# Fitting a nanobody to a charged helix and a strand edge

How does a binder grip a surface that mixes acidic and basic side chains with hydrophobic patches and exposed backbone? Polar groups buried on binding need partners to replace the water they lose. That is the problem posed by this site on a DUF4440 domain-containing protein from Vulcanimicrobium alpinum.

The target, possibly one domain of the full protein: MTTADAEHVEATVRALYAAFLEGDRARADALIADGFTFTSPYDDRIDRAAYFERCFPHGDRFKVFEIERVAVVRDDAFVSYRAALVDATTFSNADFVEVRGGRIQSAQVYFGASYRKGRFVPLPGT

The starting nanobody: QVQLVESGGGLVQAGGSLRLSCAASGYIDDIFRMGWFRQAPGKEREGVAAMWLSNDYTLYADSVKGRFTISRDKGKNTVYLQMDSLKPEDTATYYCAARTRKDYTIGAYQWGQGTQVTVSS

Computed backbone of the complex, before any changes:
């Protein structure tokens, strides 16, 4: 893998987060593959259509989404980020993202614990 | 901070047309989405139309699809709402709205003062 290839993987991954946060469906559509799958504690390998129905709209809940690190390994990325929701919930997550041919093939979200005013809260409902 | 100024409201008969304008000024570089909301007496404010400024992607409320068109001037931070085939049910105060993103921080909605649209039967 070249440095330019790793930079393209990172840029593609960062662009998806930007589209998610802005609610830009058209931009997100252009970034993900036809066979895209999404996995989280709530969603087990859901397809592209289900992602846009159930997950993508949640971007409007975010006040802060600070990417802390992107580690690229071949065509894949591990991403750590800190988030704050409009309801003052905060959490840190890690994502594993696969990129193929300049498009995102899959994303898997590993939830960290959530806090509000420094106190643990249960995972948000779906 | 963003300032939004609406214009173009007024009184029109059913079946008529109006064109609303919204000019954005101030710290406008971070605006990613502009749009229109409306609020009728006794009702909650509802979204009408939205446009993402980077790619001109648009969304409309079902109640206005095919009748209303959001557009903008290239190179300007002015959006328009062309309202055709107006109905008495479209009577409301129309608000321009903008959302900003700076890096990974998402701003609250910025609102204009509103412009009245009244559709008579």
């Amino acid at each position: 893998m070249t440095t330019a290839d790793a930079e393209h993987v990172e840029a593609t991954v960062r662009a998806l987060y930007a589209a998610f946060l802005e609610g830009d469906r058209a931009r997100a559509d252009a970034l993900i593959a036809d066979g895209f799958t999404f996995t989280s504690p709530y969603d087990d390998r859901i397809d592209r259509a289900a992602y846009f129905e159930r997950c993508f709209p949640h971007g409007d809940r975010f006040k802060v989404f600070e990417i802390e690190r992107v580690a690229v390994v071949r065509d894949d990325a591990f991403v750590s980020y800190r988030a704050a929701l409009v309801d003052a919930t905060t959490f840190s997550n890690a994502d594993f993202v696969e990129v193929r041919g300049g498009r995102i093939q899959s994303a898997q979200v590993y939830f960290g614990a959530s806090y509000r005013k420094g106190r643990f809260v249960p995972l948000p409902g779906t | 901070q963003v300032q939004l100024v609406e214009s173009g409201g007024g009184l029109v008969q059913a079946g008529g047309s109006l064109r609303l304008s919204c000019a954005a000024s101030g710290y406008i570089d971070d605006i990613f989405r502009m749009g229109w909301f409306r609020q009728a007496p006794g009702k909650e404010r509802e979204g009408v139309a939205a446009m993402w400024l980077s790619n001109d992607y648009t969304l409309y409320a079902d109640s206005v699809k095919g009748r209303f068109t959001i557009s903008r001037d290239k190179g300007k931070n002015t959006v328009y709402l062309q309202m055709d085939s107006l109905k008495p049910e479209d009577t409301a105060t129309y608000y321009c709205a903008a959302r900003t993103r700076k890096d990974y921080t998402i701003g609250a909605y910025q609102w204009g003062q509103g412009t009245q649209v009244t559709v008579s039967s």

Numbering is sequential along each chain, not by an antibody scheme. All structures and binding effects here are computed, not measured. Each mutant of the nanobody is compared with the reference, the best design so far.

## Histidine in place of Thr105

Q: Binder Thr105, in CDR3, only grazes target Lys63 and Val64. What does histidine do here?

A: It is expected to help, and this mutant becomes the reference. Histidine also just grazes them, so the gain may be indirect. Binder Arg99 gains a salt bridge to target Asp60, Arg101 no longer sits near the like charge of target Arg27, and Tyr104 and Ile106 adjust their packing.

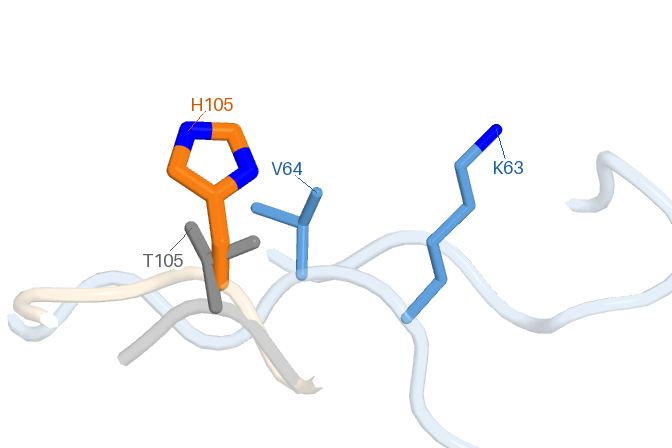
Histidine in place of Thr105 by target Lys63 and Val64, with the old side chain gray, the new orange and target residues blue. Here and below, any dashes link polar atoms that lie close in one sampled model; the discussion ignores those that don't recur across predictions.

## Alanine in place of Phe32, glutamate in place of Ile106

Q: Binder Phe32, in CDR1, rests on target Glu22. Ile106, in CDR3, contacts target Leu21, Phe62, Lys63 and Val64 and hydrogen-bonds to Lys63 backbone to backbone. How do alanine and glutamate fare?

A: Together they are expected to hurt badly, and no reliable complex emerges. Both remove hydrophobic surface, but their effects cannot be separated.

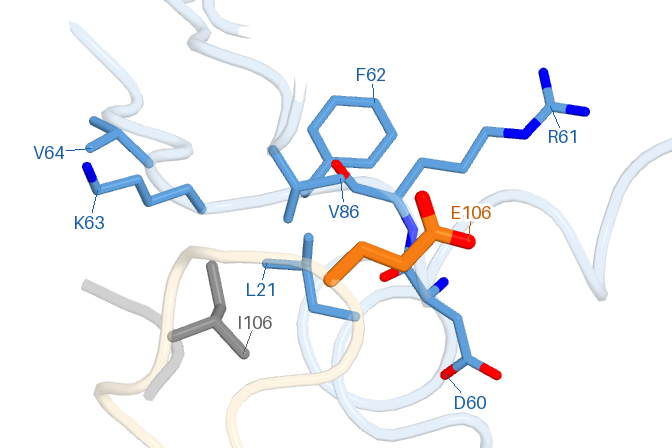
Glutamate in place of Ile106, overlaid on the reference pose near target Leu21, Phe62, Lys63 and Val64.

## Phenylalanine in place of Tyr104

Q: Binder Tyr104, in CDR3, lies against target Val64 and Glu66 and shares a backbone hydrogen bond with Phe65. Does its hydroxyl matter?

A: Removing it is expected to hurt. Phenylalanine keeps the backbone bond and contacts Phe65 and Glu66. A wholly nonpolar side chain may suit the acidic neighbor poorly.

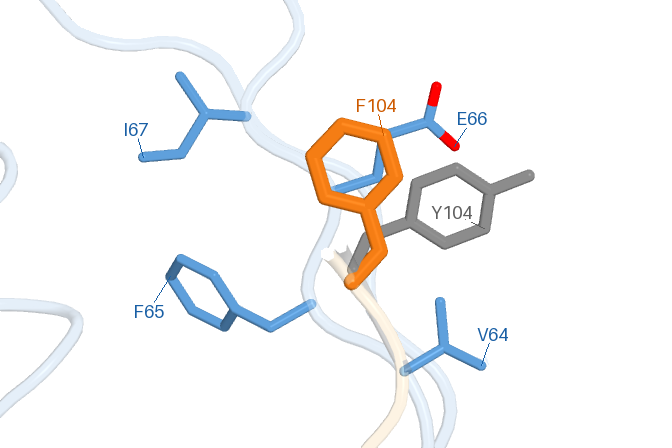
Phenylalanine in place of Tyr104 beside target Val64, Phe65 and Glu66.

## Isoleucine in place of Phe32

Q: Can isoleucine stand in for binder Phe32 against target Glu22?

A: This replacement is expected to hurt severely, leaving the binding geometry uncertain. Hydrophobicity alone seems insufficient; the flat ring's shape may matter.

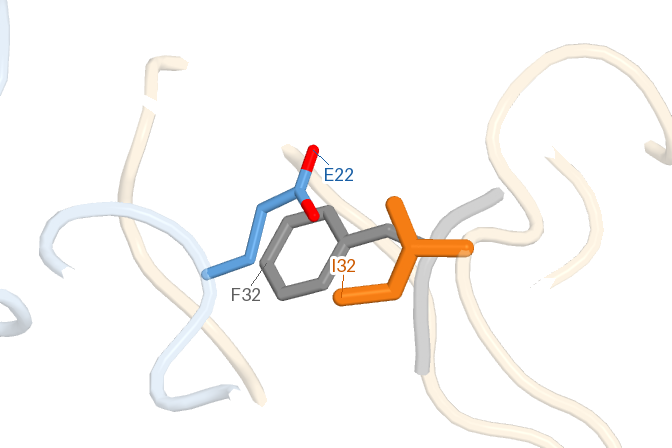
Isoleucine in place of Phe32 near target Glu22.

## Isoleucine in place of Asn55

Q: Binder Asn55, in CDR2, hydrogen-bonds to target Asp24. What follows with isoleucine?

A: Expect it to hurt greatly; the model cannot place the binder reliably. Isoleucine's side chain donates no hydrogen bond, probably leaving the carboxylate without a partner.

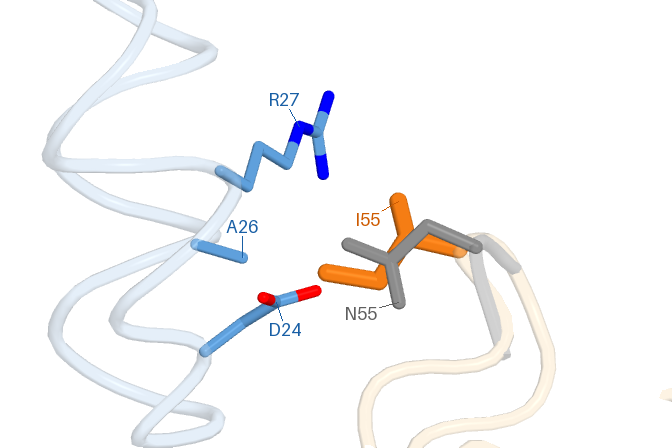
Isoleucine in place of Asn55, overlaid on the reference pose near target Asp24.

## Asparagine in place of Trp52

Q: Binder Trp52, in CDR2, hydrogen-bonds to the backbone of target Glu22 and covers Gly23 and Asp24. How does asparagine compare?

A: It is expected to hurt badly, with no trustworthy docking. Asparagine can donate a hydrogen bond but probably lacks the indole's reach and breadth.

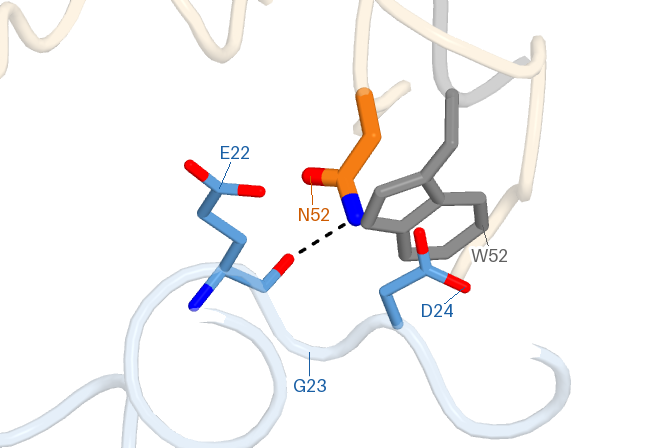
Asparagine in place of Trp52 near target Glu22, Gly23 and Asp24.

## Tryptophan in place of Tyr57

Q: Binder Tyr57, in CDR2, leans on target Arg25 and Ala26. What does a larger ring do?

A: Tryptophan is expected to hurt considerably. It touches the same residues, while binder Tyr104 shifts from target Val64 to Phe65. These contacts do not explain so large a loss.

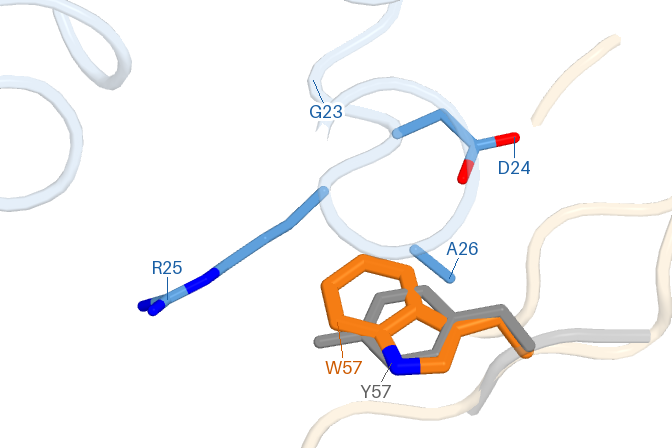
Tryptophan in place of Tyr57 beside target Arg25 and Ala26.

## Tyrosine in place of Phe32, isoleucine in place of Arg101

Q: Binder Phe32 touches target Glu22. Arg101, in CDR3, lies along target Ala18 and Glu22 and forms a salt bridge with the latter. What happens with tyrosine and isoleucine?

A: The pair is expected to hurt severely, and the pose becomes uncertain. Isoleucine cannot make the salt bridge, though the added hydroxyl could also contribute.

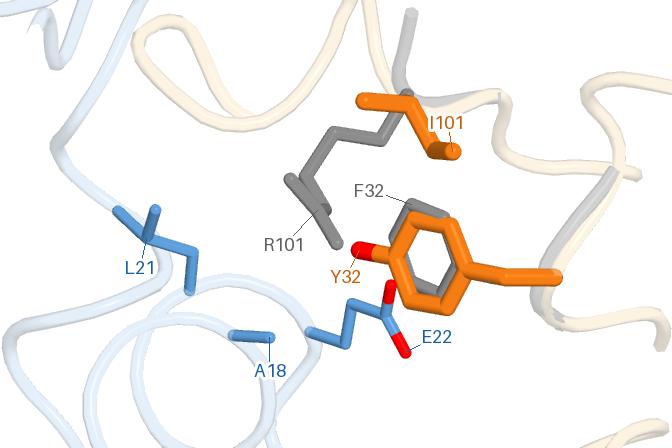
Isoleucine in place of Arg101 and tyrosine in place of Phe32, overlaid on the reference pose near target Ala18, Leu21 and Glu22.

## Histidine in place of Arg101

Q: Can histidine take over binder Arg101's contacts with target Ala18 and Glu22?

A: This mutant, too, is expected to hurt greatly. Histidine touches Ala18, Leu21 and Glu22, and binder Tyr104 gains a hydrogen bond to target Arg14. However, a hydrogen bond to Glu22 replaces the salt bridge, suggesting that full positive charge matters.

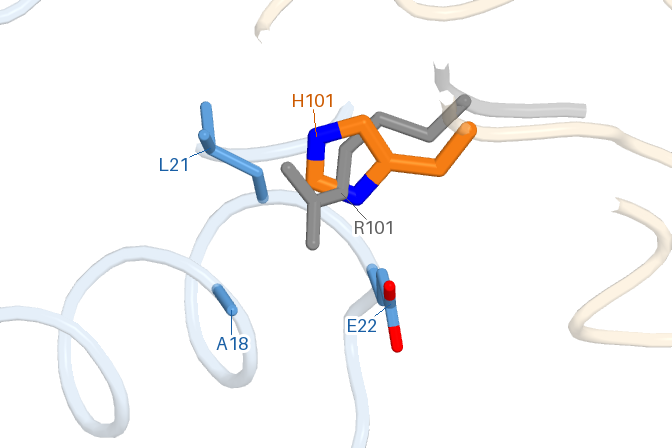
Histidine in place of Arg101 beside target Ala18, Leu21 and Glu22.

## Lysine in place of Tyr57

Q: Binder Tyr57 contacts target Arg25 and Ala26. How does lysine do?

A: Lysine is expected to hurt. It keeps Ala26 but loses Arg25, perhaps because a flexible cation sits poorly beside arginine.

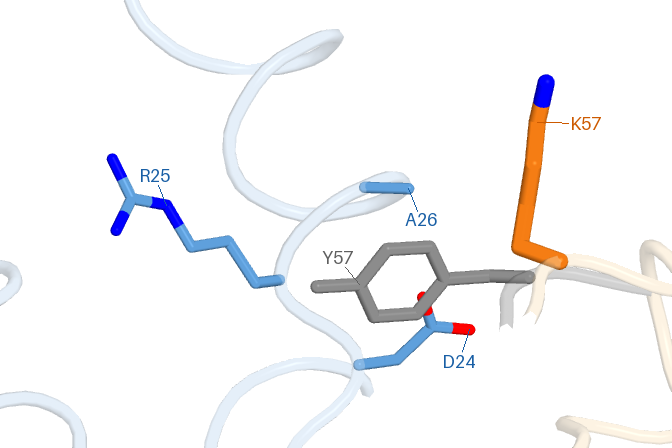
Lysine in place of Tyr57 near target Arg25 and Ala26.

## Asparagine in place of Tyr104

Q: Binder Tyr104 meets target Val64 and Glu66 and bonds to the Phe65 backbone. What does a small amide do?

A: Asparagine is expected to help and joins His105 in the new reference. It keeps the backbone bond and touches Phe65 and Glu66. Phenylalanine did likewise, so contacts cannot explain the difference; polarity may matter more than a ring.

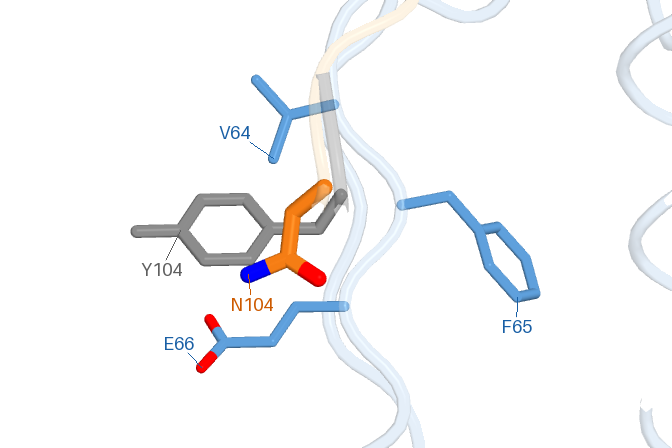
Asparagine in place of Tyr104 beside target Val64, Phe65 and Glu66.

## Asparagine in place of Phe32, arginine in place of Tyr57

Q: Binder Phe32 rests on target Glu22, and Tyr57 now touches only target Ala26. How do asparagine and arginine fare?

A: They are expected to hurt badly, yielding no dependable complex. Losing either ring could be responsible.

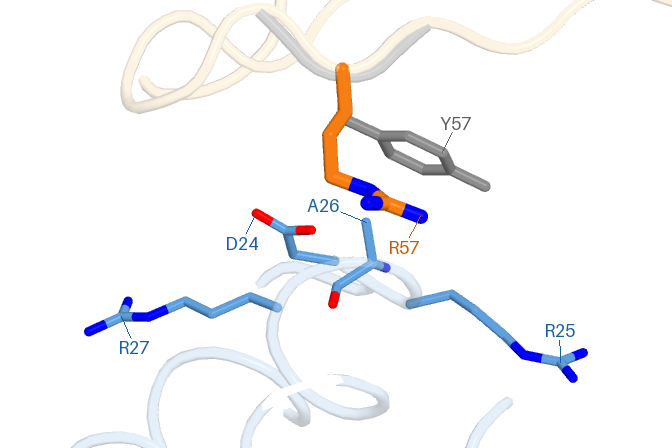
Arginine in place of Tyr57, overlaid on the reference pose near target Arg25, Ala26 and Arg27.

## Isoleucine in place of Met34, phenylalanine in place of Ser54

Q: Binder Met34, in CDR1, has no consistent target contact, and Ser54, in CDR2, just brushes target Asp24. What do isoleucine and phenylalanine bring?

A: The combination is expected to help, and both enter the reference. Ile34 makes no lasting contact, while Phe54 settles against target Arg27. A cation–π interaction is plausible, but neither replacement is tested alone.

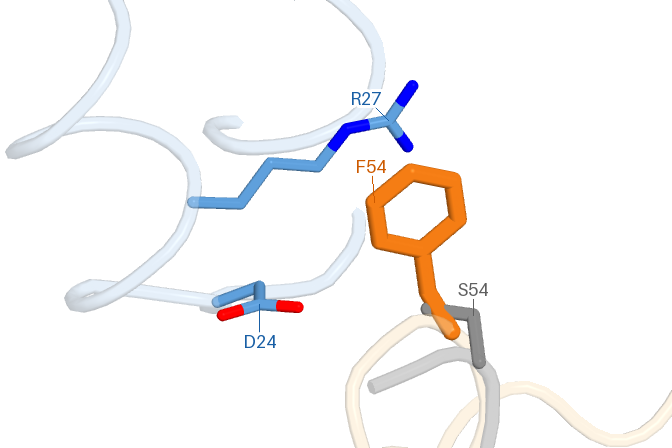
Phenylalanine in place of Ser54 near target Asp24 and Arg27.

## Aspartate in place of Ile106

Q: Binder Ile106 nestles among target Leu21, Phe62, Lys63 and Val64. What does aspartate do there?

A: It is expected to hurt severely, and no convincing pose remains. Burying a charge in this largely hydrophobic patch probably costs more than Lys63 can repay.

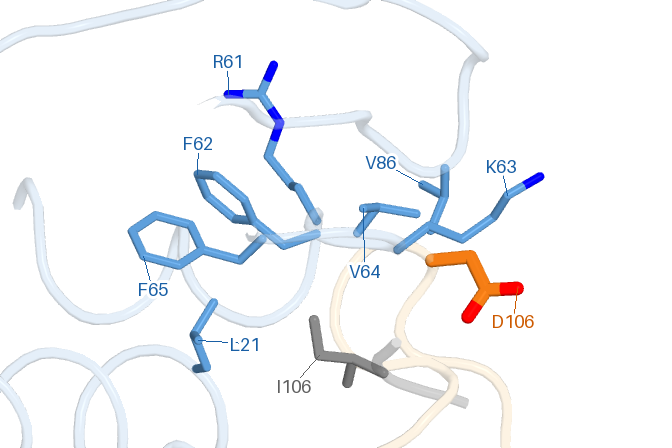
Aspartate in place of Ile106, overlaid on the reference pose near target Leu21, Phe62, Lys63 and Val64.

## Histidine in place of Arg99

Q: Binder Arg99, in CDR3, forms a salt bridge with target Asp60. Will histidine serve?

A: The replacement is expected to hurt. Histidine, shorter and mostly neutral, makes no steady contact. Binder Arg33 also loses its bridge to Asp60, and Asn104 its packing against target Phe65. The lost charge pairing is a likely cause.

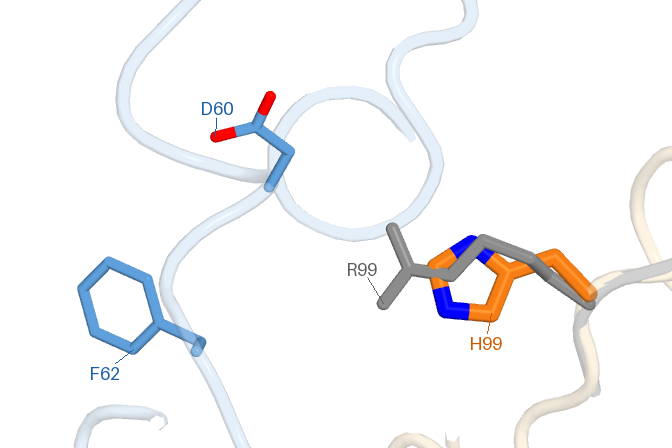
Histidine in place of Arg99 near target Asp60 and Phe62.

## Isoleucine in place of Phe32, in the current reference

Q: Binder Phe32 still rests on target Glu22. How does isoleucine fare in this background?

A: Again it is expected to hurt greatly, with the binder's placement unresolved. The intervening replacements apparently cannot compensate for the ring.

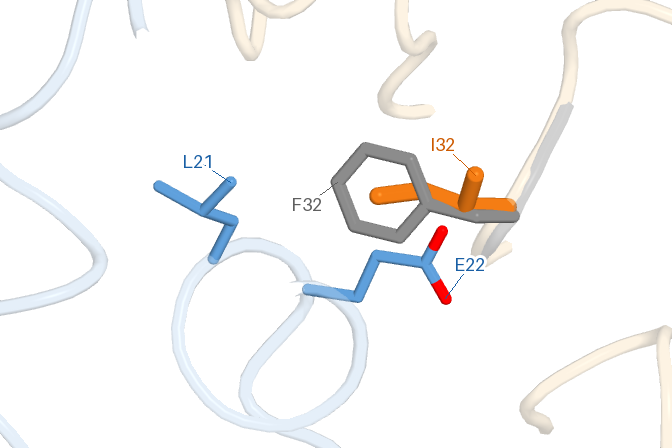
Isoleucine in place of Phe32, overlaid on the reference pose near target Leu21 and Glu22.

## Phenylalanine in place of Tyr57

Q: Binder Tyr57 touches target Ala26. Does this hydroxyl matter?

A: Phenylalanine is expected to make little difference, so the reference keeps tyrosine. The new ring contacts Arg25 and Ala26, suggesting that ring size counts for more than the hydroxyl.

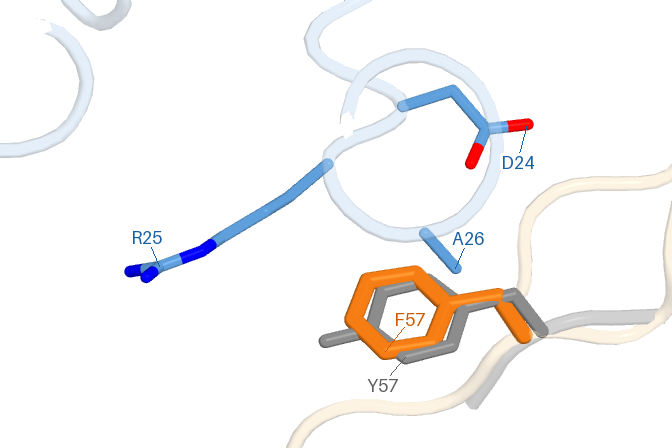
Phenylalanine in place of Tyr57 beside target Arg25 and Ala26.

## Aspartate in place of Asn55

Q: Binder Asn55 hydrogen-bonds to target Asp24. What does the similarly shaped aspartate do?

A: Aspartate is expected to hurt. The hydrogen bond gives way to neighboring negative charges, which probably repel.

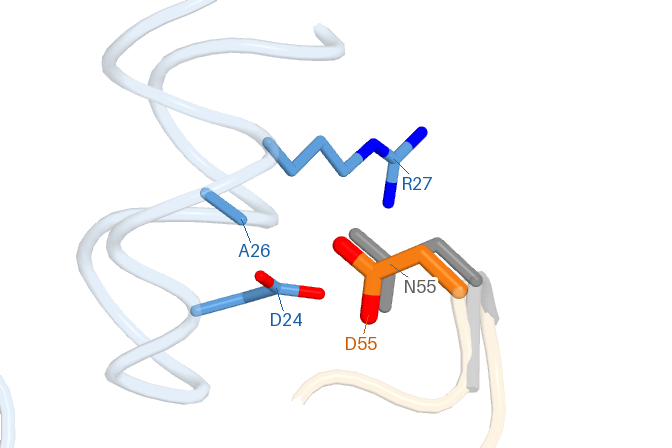
Aspartate in place of Asn55 near target Asp24.

## What this target wants

The best design carries Ile34, Phe54, Asn104 and His105. It is predicted to bind far better than the start, with a confidently modelled interface.

Its sequence: QVQLVESGGGLVQAGGSLRLSCAASGYIDDIFRIGWFRQAPGKEREGVAAMWLFNDYTLYADSVKGRFTISRDKGKNTVYLQMDSLKPEDTATYYCAARTRKDNHIGAYQWGQGTQVTVSS

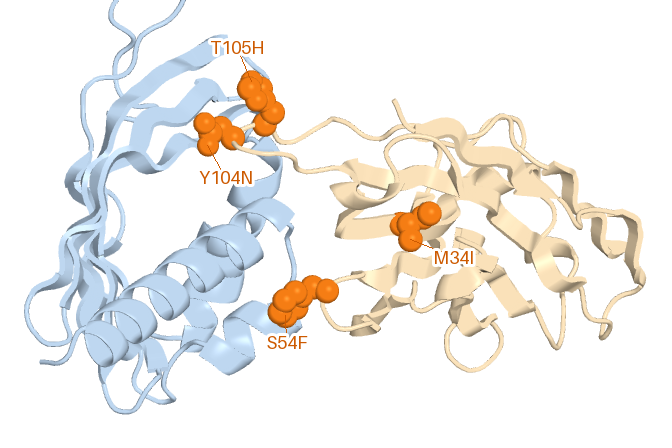
The final complex, with the target pale blue, the binder pale orange and side chains that differ from the start as orange spheres.

The predictions favor a binder that surrounds target Glu22 with Phe32's ring, Arg101's charge, and hydrogen bonds from Arg33 and Trp52 to its backbone. Target Asp60 pairs with binder Arg33 and Arg99, while target Asp24 prefers a neutral donor, Asn55.

Along the target's strand, they favor backbone hydrogen bonds from binder positions 104 and 106, with small, polar asparagine at 104, histidine at 105 and hydrophobic isoleucine at 106. Binder position 57 suits tyrosine or phenylalanine. Phe54 against target Arg27 is favored, though tested only alongside Ile34.

The predictions argue against acids at binder positions 55 and 106, isoleucine at 55, histidine for Arg99 or Arg101, tryptophan or lysine at 57, and giving up the rings of Phe32 or Trp52.